# Design review: a nanobody against the YoeB toxin of Flammeovirga

## The starting design and how it sits

The target was the putative mRNA interferase YoeB from Flammeovirga. YoeB proteins are the toxin halves of bacterial toxin-antitoxin pairs. The binder was a nanobody of 117 residues, and both chains are numbered sequentially from their first residue, not by an antibody scheme. All structures and all changes in binding described here were computed; nothing was measured.

Target sequence: MNFKTTATFDKGYKILKKKNRKSDMDKIKELIQDISINGLLCCKGSPEALKNNLSGYYSRRINKKDRLVYYVDGDDIYLYSCFGHY

Starting design: EVQLVESGGGLVQPGGSLRLSCVGSGRIDFHYYMGWYRQAPGQEPEFLARISGFGDTKYADSVKGRFTISRDLAKSTVYLQMDYLKPEDTAVYYCNAWDFLEKEDAWGQGTQVTVSS

Structure prediction before any mutation:
Amino acid sequence: MNFKTTATFDKGYKILKKKNRKSDMDKIKELIQDISINGLLCCKGSPEALKNNLSGYYSRRINKKDRLVYYVDGDDIYLYSCFGHY
Amino acid sequence: EVQLVESGGGLVQPGGSLRLSCVGSGRIDFHYYMGWYRQAPGQEPEFLARISGFGDTKYADSVKGRFTISRDLAKSTVYLQMDYLKPEDTAVYYCNAWDFLEKEDAWGQGTQVTVSS
């Protein structure tokens, strides 16, 4: 299982870095590691499967406002977004 | 910034084995893809092997079956086990770390491997 990022994720991650939001970037790293160990729907960040137009996507809480959104394609986990709330 | 230091190179006879190590100065966490490349004089660098933070590996056809990449996250170290070495394996071997979050490379200074009869 490999992790990859989308352009949307990369833009959001750069915004967090520009705003010096180190704790949020550390949380993102923590959540990614948890996905790799415990799978898509356990354990940290209140993971959930998204519905409607985001069916097939998953989310975890980074902070009050921001979510890590991701999906699986083949053997890869794509980190779709890390800035904002869907 | 991550700094990488290779070791384990040297002179070996054809058919012999060597194990290269690459140690990171900082924590080389799971979001780094680690790899090995080599470059002989007058040649372009050649990809050899890559390992993800989660153990997924990829090998160049030229070394598949003879070289094995492995990784110890706790020690921030990546290894290249090289078996059945041939004279054409003579080159400087470089370690690489790719951070998929920051989109940044780090490279070691290289270690010489010489396979001579």

The starting nanobody was modelled against the target's N-terminal strand and two of its helices. At the centre, Leu101 of CDR3 sat among the target's Phe9, Tyr13, Lys29 and Ile32. Beside it, Phe100 of CDR3 and Phe54 of CDR2 both touched target Phe3, and Phe54 also reached Ser36. CDR3 carried the charges: Glu102 bonded to target Tyr13 and paired with Lys17, while Lys103 bonded to Thr5 and paired with Asp10. In CDR1, Phe30 lay over target Lys29, Ile32 and Gln33, His31 touched Lys29, and Tyr33 bonded to the backbone of Phe3. Asp56 of CDR2 held the backbone of Met1.

Each mutant below was built on the best design so far, called the template.

## The contacts around target Phe3

The first mutant carried Phe100 to Thr. Predicted affinity for the target decreased sharply relative to the template, which was kept. Phe100 had rested against target Phe3, and the model could not place Thr100 reliably. A small, polar side chain probably offers too little greasy surface to replace an aromatic ring here.

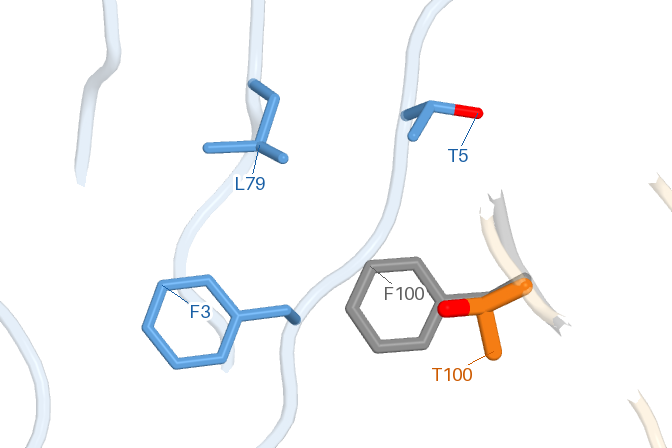
Close-up of Phe100 to Thr, with the old side chain in gray, the new one in orange and target residues Phe3, Thr5 and Leu79 in blue. Only one of the repeated predictions is pictured each time, with dashes for its possible hydrogen bonds; the description keeps to bonds found in a majority of the models.

The next mutant carried Tyr33 to Ser, in CDR1. The model expected binding to hold at about the template's level, and the template was left as it was. Tyr33 had bonded to the backbone of target Phe3; Ser33 kept no lasting contact with the target. Elsewhere, the binder's Glu104 gained a salt bridge with target Lys17, which may have offset the lost bond.

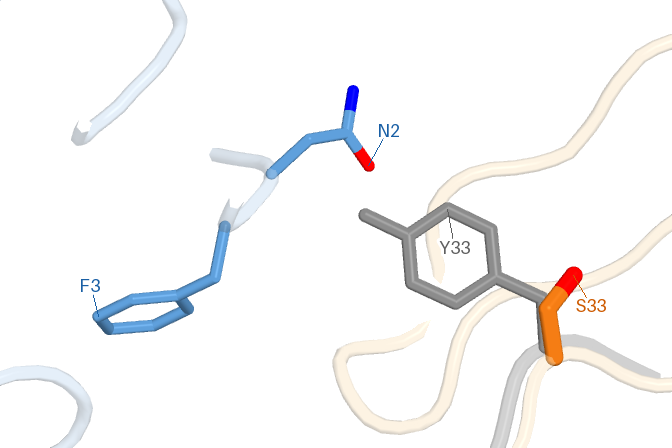
Close-up of Tyr33 to Ser, with target residues Asn2 and Phe3.

Asp56 to Phe and Phe100 to Val were then made together. The predicted consequence for complex formation was a loss, and the template stayed in place. Asp56 had touched target Met1 and bonded to its backbone, and Phe100 had covered Phe3. Neither replacement was placed with confidence. Phenylalanine cannot make the side-chain hydrogen bond that Asp56 made, and valine is smaller than phenylalanine, but the pair does not show which mutation did the harm.

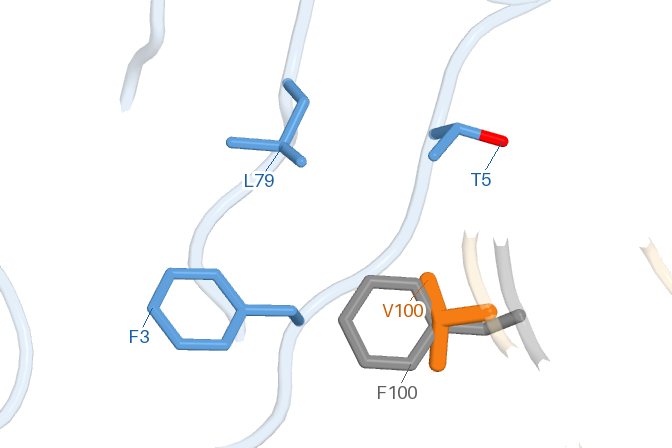
Close-up of Phe100 to Val, with target residues Phe3, Thr5 and Leu79.

## The greasy centre and the rim of the loops

Another double mutant combined Phe30 to Tyr in CDR1 with Leu101 to Phe in CDR3. With both adopted, the binder was predicted to bind the target more loosely than the template, which was therefore retained. Phe30 had covered target Lys29, Ile32 and Gln33, and Leu101 had filled the space between Phe9, Tyr13, Lys29 and Ile32. The model gave no trustworthy position for either new side chain. The larger ring at 101 may have fitted poorly, though the added hydroxyl at 30 could equally have mattered.

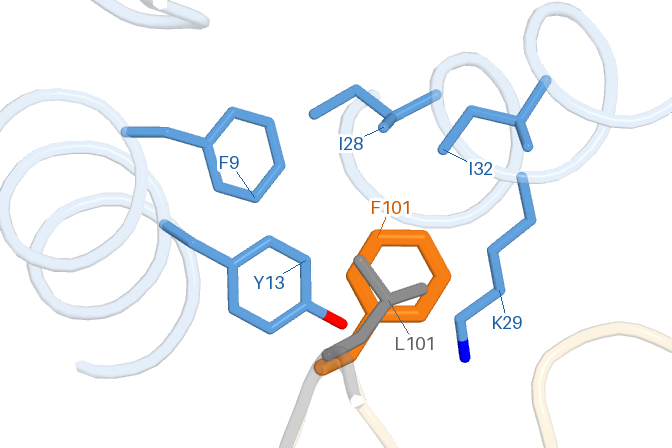
Close-up of Leu101 to Phe, with target residues Phe9, Tyr13, Ile28, Lys29 and Ile32.

Gly53 to Ser in CDR2 was paired with Glu102 to Asp in CDR3. Predicted affinity increased over the template, and this mutant became the new template. Gly53 had made no lasting contact, whereas Ser53 lay against target Phe3. Asp102 lost the bond to target Tyr13 but kept the salt bridge with Lys17. Nearby, Phe54 gained contact with Asn2, and Asp56 no longer rested on Met1, though it still bonded to its backbone. The retained acid probably helped preserve the pairing with Lys17; the gain itself cannot be assigned to either mutation.

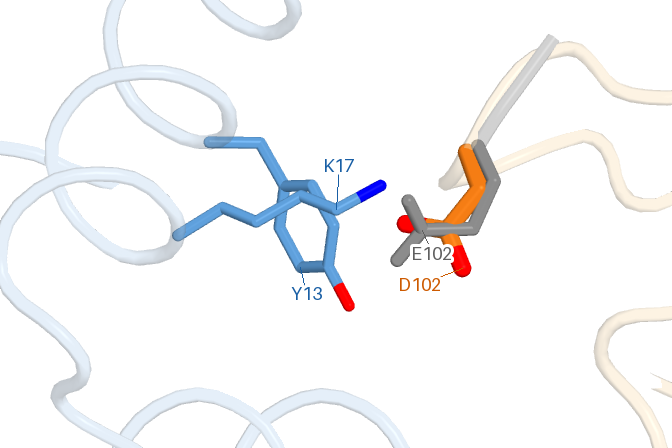
Close-up of Glu102 to Asp, with target residues Tyr13 and Lys17.

Asp56 to Ser was tested alone. The model expected binding to rise, and the mutation was carried forward. The listed contact did not change: Asp56 had bonded to the backbone of target Met1, and Ser56 did the same. A plausible reason is that serine made this bond without placing a full negative charge at the interface.

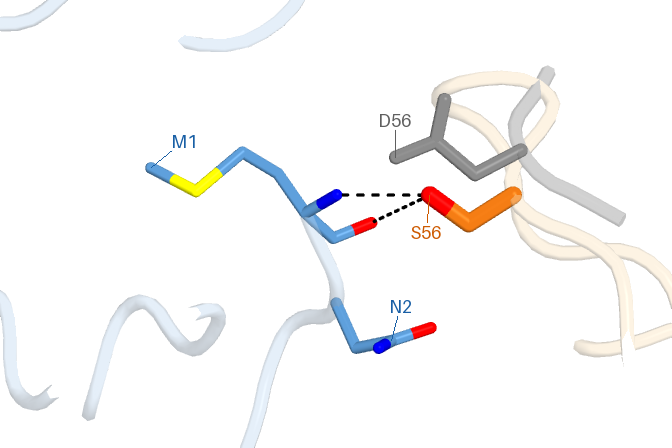
Close-up of Asp56 to Ser, with target residues Met1 and Asn2.

Tyr32 to His in CDR1 and Trp98 to Tyr in CDR3 came next, as a pair. The predicted consequence for complex formation with the target was a gain, and both mutations entered the template. Neither original side chain had made a lasting contact with the target, and neither replacement did. The contacts therefore do not explain the improvement.

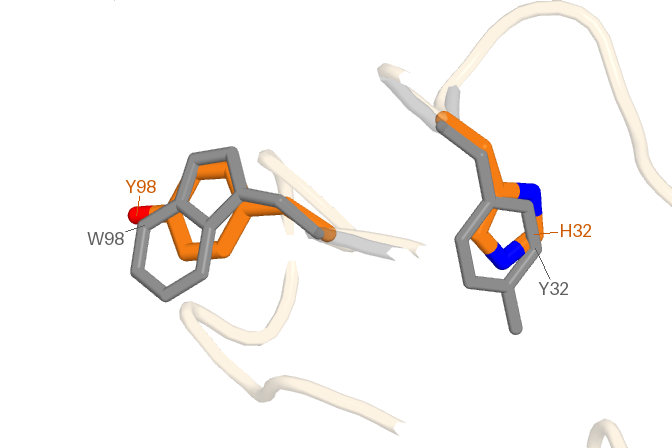
Close-up of Tyr32 to His and Trp98 to Tyr, with no target residue near enough to be drawn.

## Positions 30 and 103

Phe30 to Leu was tried by itself. With it adopted, the binder was predicted to bind the target much more loosely, so the template kept Phe30. In this template, Phe30 had lain against target Gln33, Ser36 and Ile37; Leu30 held on to Gln33 only. The binder's Phe54 also lost its contacts with Asn2 and Ile77. The smaller, non-aromatic side chain probably covered too little of the surface in this pose.

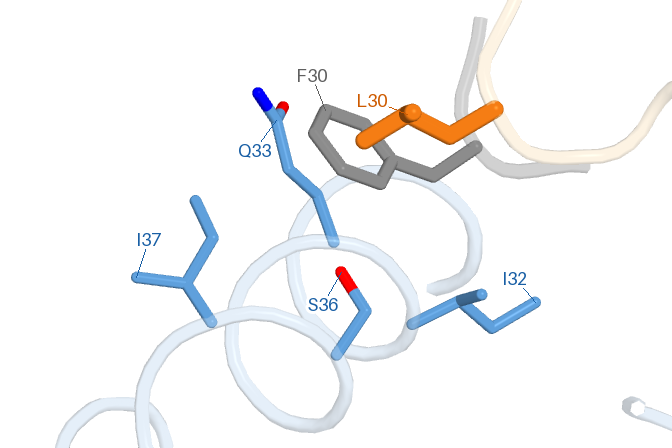
Close-up of Phe30 to Leu, with target residues Ile32, Gln33, Ser36 and Ile37.

Lys103 to Arg was also tried by itself, in CDR3. Predicted affinity decreased relative to the template, which kept its lysine. Lys103 had bonded to target Thr5 and paired with Asp10; Arg103 kept only the pairing with Asp10. Since the positive charge was preserved, the lost bond to Thr5 is the likelier cause.

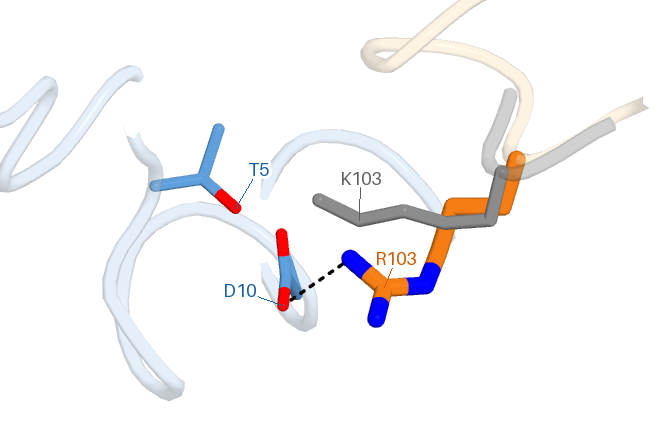
Close-up of Lys103 to Arg, with target residues Thr5 and Asp10.

The same two mutations, Phe30 to Leu and Lys103 to Arg, were then combined. The model expected binding to rise, and the double mutant became the template. The binder shifted on the target. Leu30 now lay against target Asp26, Lys29 and Glu30, while Arg103 kept no lasting contact. The binder's Arg27 gained a salt bridge with Glu30, and His32 reached Phe3. In exchange, His31 lost Lys29, Tyr33 lost both Asn2 and its bond to the backbone of Phe3, and the binder's Asp29 came close to the like-charged Glu30. The new salt bridge may have helped pay for these losses. The gain belongs to the combination, since each mutation alone had been predicted to weaken binding.

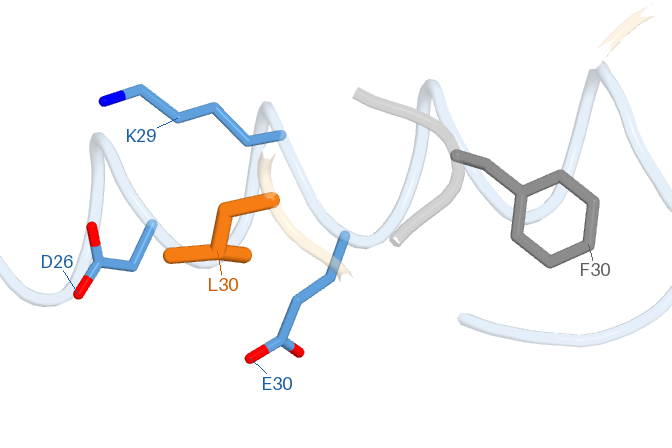
Close-up of Phe30 to Leu, with the old binder laid onto the new pose and target residues Asp26, Lys29 and Glu30.

## The CDR3 tip and its CDR2 neighbours

In this shifted pose, Phe100 touched target Phe3, Ile32 and Leu79, and Leu101 still sat among Phe9, Tyr13, Lys29 and Ile32. Phe100 to Leu and Leu101 to Ile were introduced together. The predicted consequence for complex formation was a large loss, and the template was unchanged. Neither new side chain could be placed reliably. Both replacements were still greasy, so side-chain shape or aromaticity probably mattered as well, but the pair leaves the two positions unseparated.

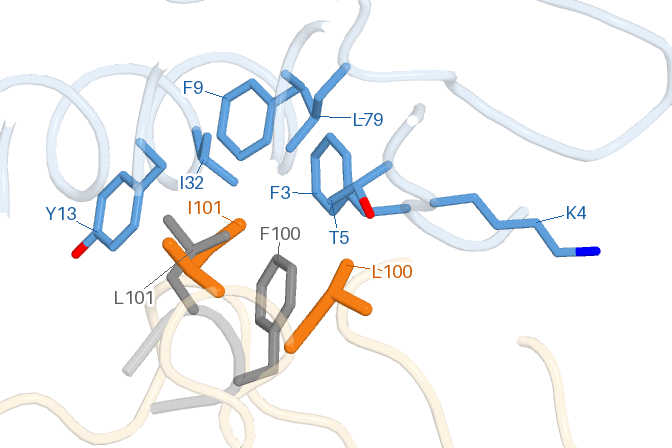
Close-up of Leu101 to Ile and Phe100 to Leu, with target residues Phe3, Lys4, Thr5, Phe9, Tyr13, Ile32 and Leu79.

In CDR2, Ser53 to Gly was paired with Ser56 to Asn. With both adopted, the binder was predicted to bind the target much more loosely, and the template kept its two serines. Ser53 had bonded to target Gln33, and Ser56 had made only marginal contact with Met1. Neither replacement found a dependable position. Glycine has no side chain with which to bond to Gln33, which may account for part of the loss.

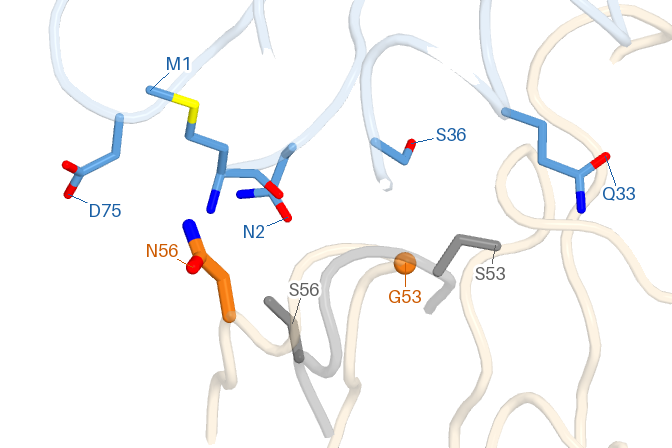
Close-up of Ser56 to Asn and Ser53 to Gly, with target residues Met1, Asn2, Gln33, Ser36 and Asp75.

Phe100 to Lys and Leu101 to Phe formed the next pair. Predicted affinity decreased greatly relative to the template, which was retained. The binder took up a different pose, in which Lys100 made no lasting contact and Phe101 lay against target Lys14 instead of its former neighbours. A charged lysine is a poor match for the greasy surface that Phe100 had covered, although the change at 101 may have contributed.

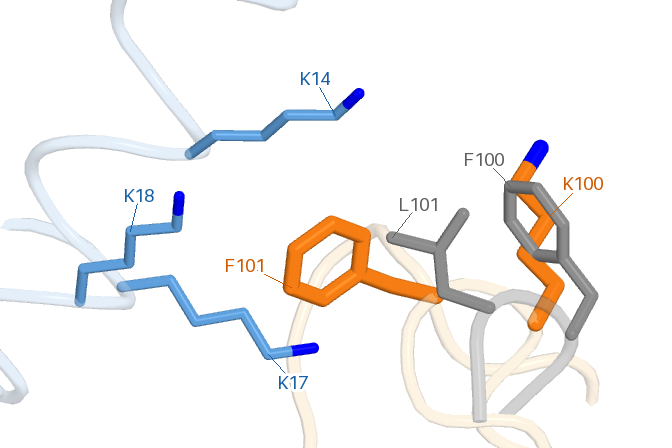
Close-up of Leu101 to Phe and Phe100 to Lys, with the old binder laid onto the new pose and target residues Lys14, Lys17 and Lys18.

Ser56 to Arg was combined with Phe100 to Leu. The model expected binding to fall steeply, and the template stood. Ser56 had made only slight contact with Met1, while Phe100 had covered Phe3, Ile32 and Leu79; neither new side chain was confidently placed. The loss of the aromatic ring is a reasonable suspect, but the bulky, charged arginine cannot be excluded.

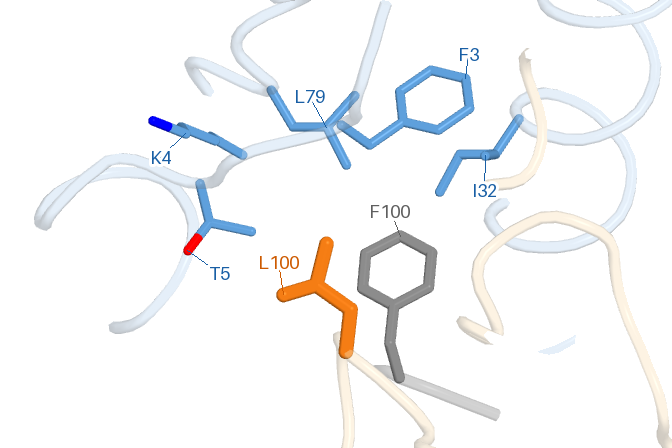
Close-up of Phe100 to Leu, with target residues Phe3, Lys4, Thr5, Ile32 and Leu79.

Leu101 to Gly was made alone. The predicted consequence for complex formation was a large loss, so the template kept Leu101. The leucine's contacts with target Phe9, Tyr13, Lys29 and Ile32 had no reliable counterpart in the mutant. Glycine removes the whole greasy side chain, and here no second mutation clouds the reading.

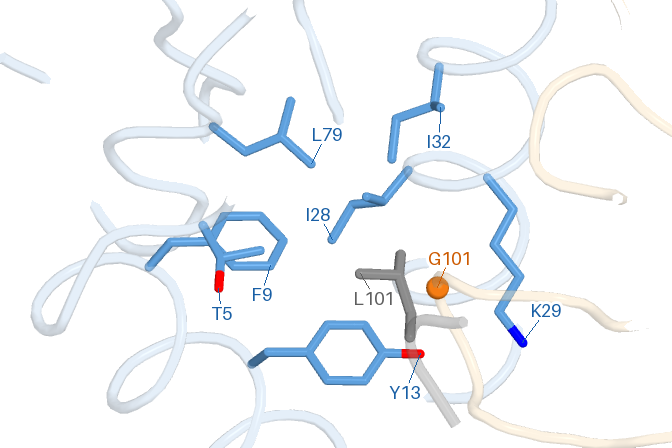
Close-up of Leu101 to Gly, laid onto the earlier design's pose, with target residues Thr5, Phe9, Tyr13, Ile28, Lys29, Ile32 and Leu79.

## CDR1 and CDR2 on the helix and strand

Leu30 to Ala in CDR1 accompanied Phe54 to Glu in CDR2. With both adopted, the binder was predicted to bind the target much more loosely, and the template was kept. Leu30 had touched target Asp26, Lys29 and Glu30; Phe54 had spanned Met1, Asn2, Phe3, Ser36 and Ile77. Neither replacement was placed with confidence. A charged glutamate probably suits the largely greasy site of Phe54 badly, though the trimmed side chain at 30 may have added to the loss.

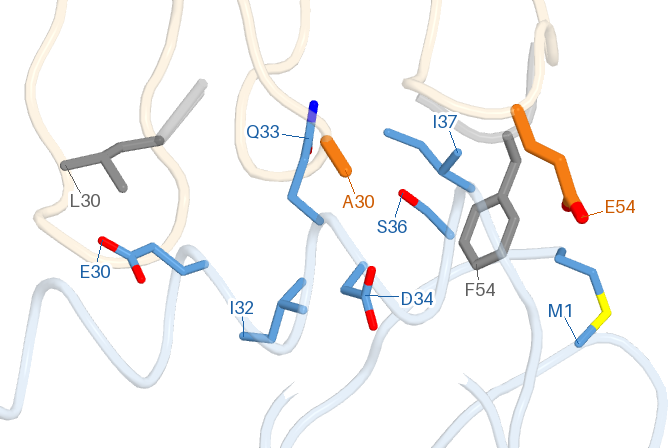
Close-up of Phe54 to Glu and Leu30 to Ala, laid onto the earlier design's pose, with target residues Met1, Glu30, Ile32, Gln33, Asp34, Ser36 and Ile37.

Arg27 to Glu and Leu101 to Glu were paired. Predicted affinity decreased greatly, and the template did not change. Arg27 had formed the salt bridge with target Glu30, and Leu101 had filled its greasy site; neither glutamate had a reliable position. The mutations set a negative charge opposite Glu30 and another in a greasy site, both likely to be unfavourable, but their shares cannot be separated.

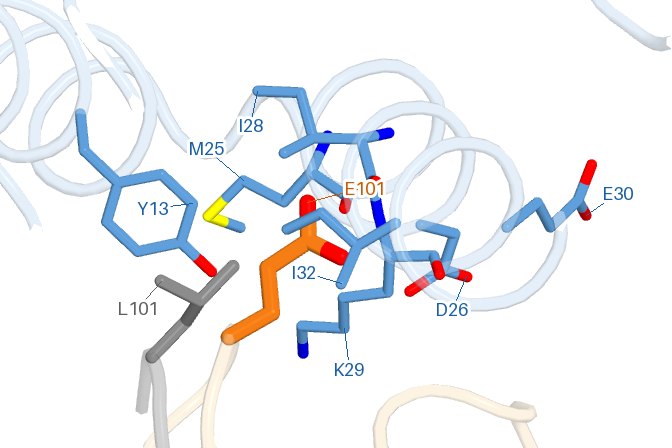
Close-up of Leu101 to Glu, laid onto the earlier design's pose, with target residues Tyr13, Met25, Asp26, Ile28, Lys29, Glu30 and Ile32.

Phe54 to Leu was tested alone. The model expected binding to fall, and the template kept Phe54. Leu54 touched the same five target residues as before. Around it, Leu30 lost Glu30, Ser53 lost its bond to Gln33, and His32 exchanged Phe3 for Lys29 and Ile32, bonding to the backbone of Lys29. The smaller, non-aromatic side chain may have filled the site less well, though the contacts at 54 alone do not show it.

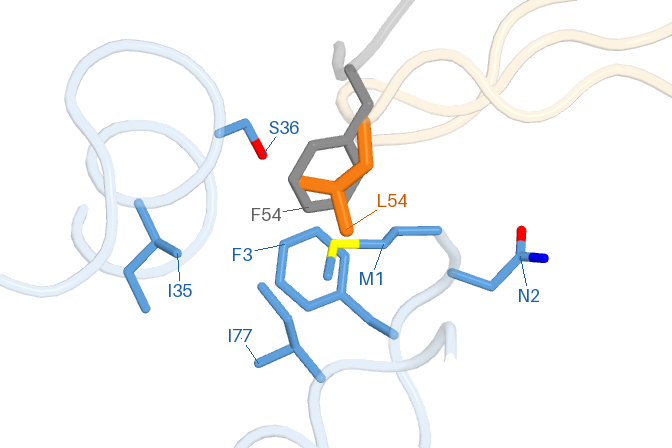
Close-up of Phe54 to Leu, with target residues Met1, Asn2, Phe3, Ile35, Ser36 and Ile77.

## The best design and what this target wants from a binder

The best design overall was the double mutant with Leu30 and Arg103, which also carried Ser53, Asp102, Ser56, His32 and Tyr98. It was predicted to bind far better than the starting design, with moderate confidence in its interface.

Final design: EVQLVESGGGLVQPGGSLRLSCVGSGRIDLHHYMGWYRQAPGQEPEFLARISSFGSTKYADSVKGRFTISRDLAKSTVYLQMDYLKPEDTAVYYCNAYDFLDREDAWGQGTQVTVSS

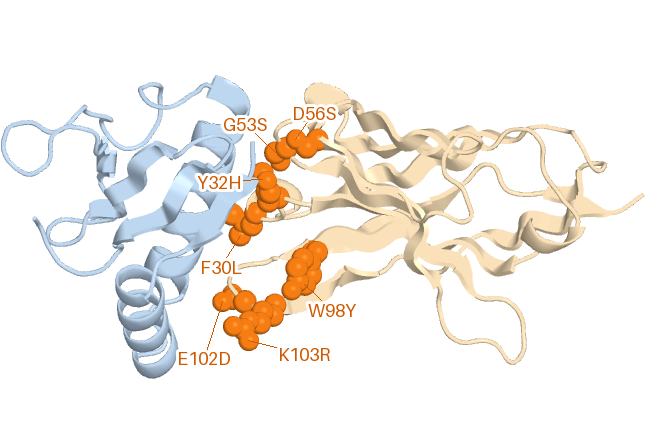
The whole final complex, with the target in pale blue, the binder in pale orange and the side chains that differ from the start as orange spheres.

The predictions favor a greasy core built from three binder positions. Position 101 wants leucine among target Phe9, Tyr13, Lys29 and Ile32: glycine alone was heavily penalised, and phenylalanine, isoleucine and glutamate all fared poorly in pairs. Position 100 wants phenylalanine against Phe3, Ile32 and Leu79. Threonine alone failed badly in the predictions, and valine, leucine and lysine did no better in company. Position 54 also favors phenylalanine; leucine alone cost binding, and glutamate appeared only in a losing pair.

Around that core, the predictions favor charges that complement the target. An acid at 102 faces Lys17, and in the final model also Lys29, where Asp99 pairs too. Arg27 faces Glu30, and reversing its charge was tested only alongside a damaging change at 101. Asp29 sits near that same Glu30, so a neutral or basic residue there is a reasonable but untested idea.

In CDR2, small polar side chains look best. Serine at 56 was favored over aspartate on its own, while phenylalanine, asparagine and arginine appeared only in losing pairs. Serine at 53 is supported only by paired mutations. Position 33 tolerated serine in the starting design, but was not retested after the binder shifted.

Positions 30 and 103 should be judged together: leucine and arginine were each unfavorable alone, yet favorable as a pair. What the predictions advise against is polar or charged side chains in the greasy core, trimming Leu101, and assuming that a mutation rejected in one pose will also fail in another.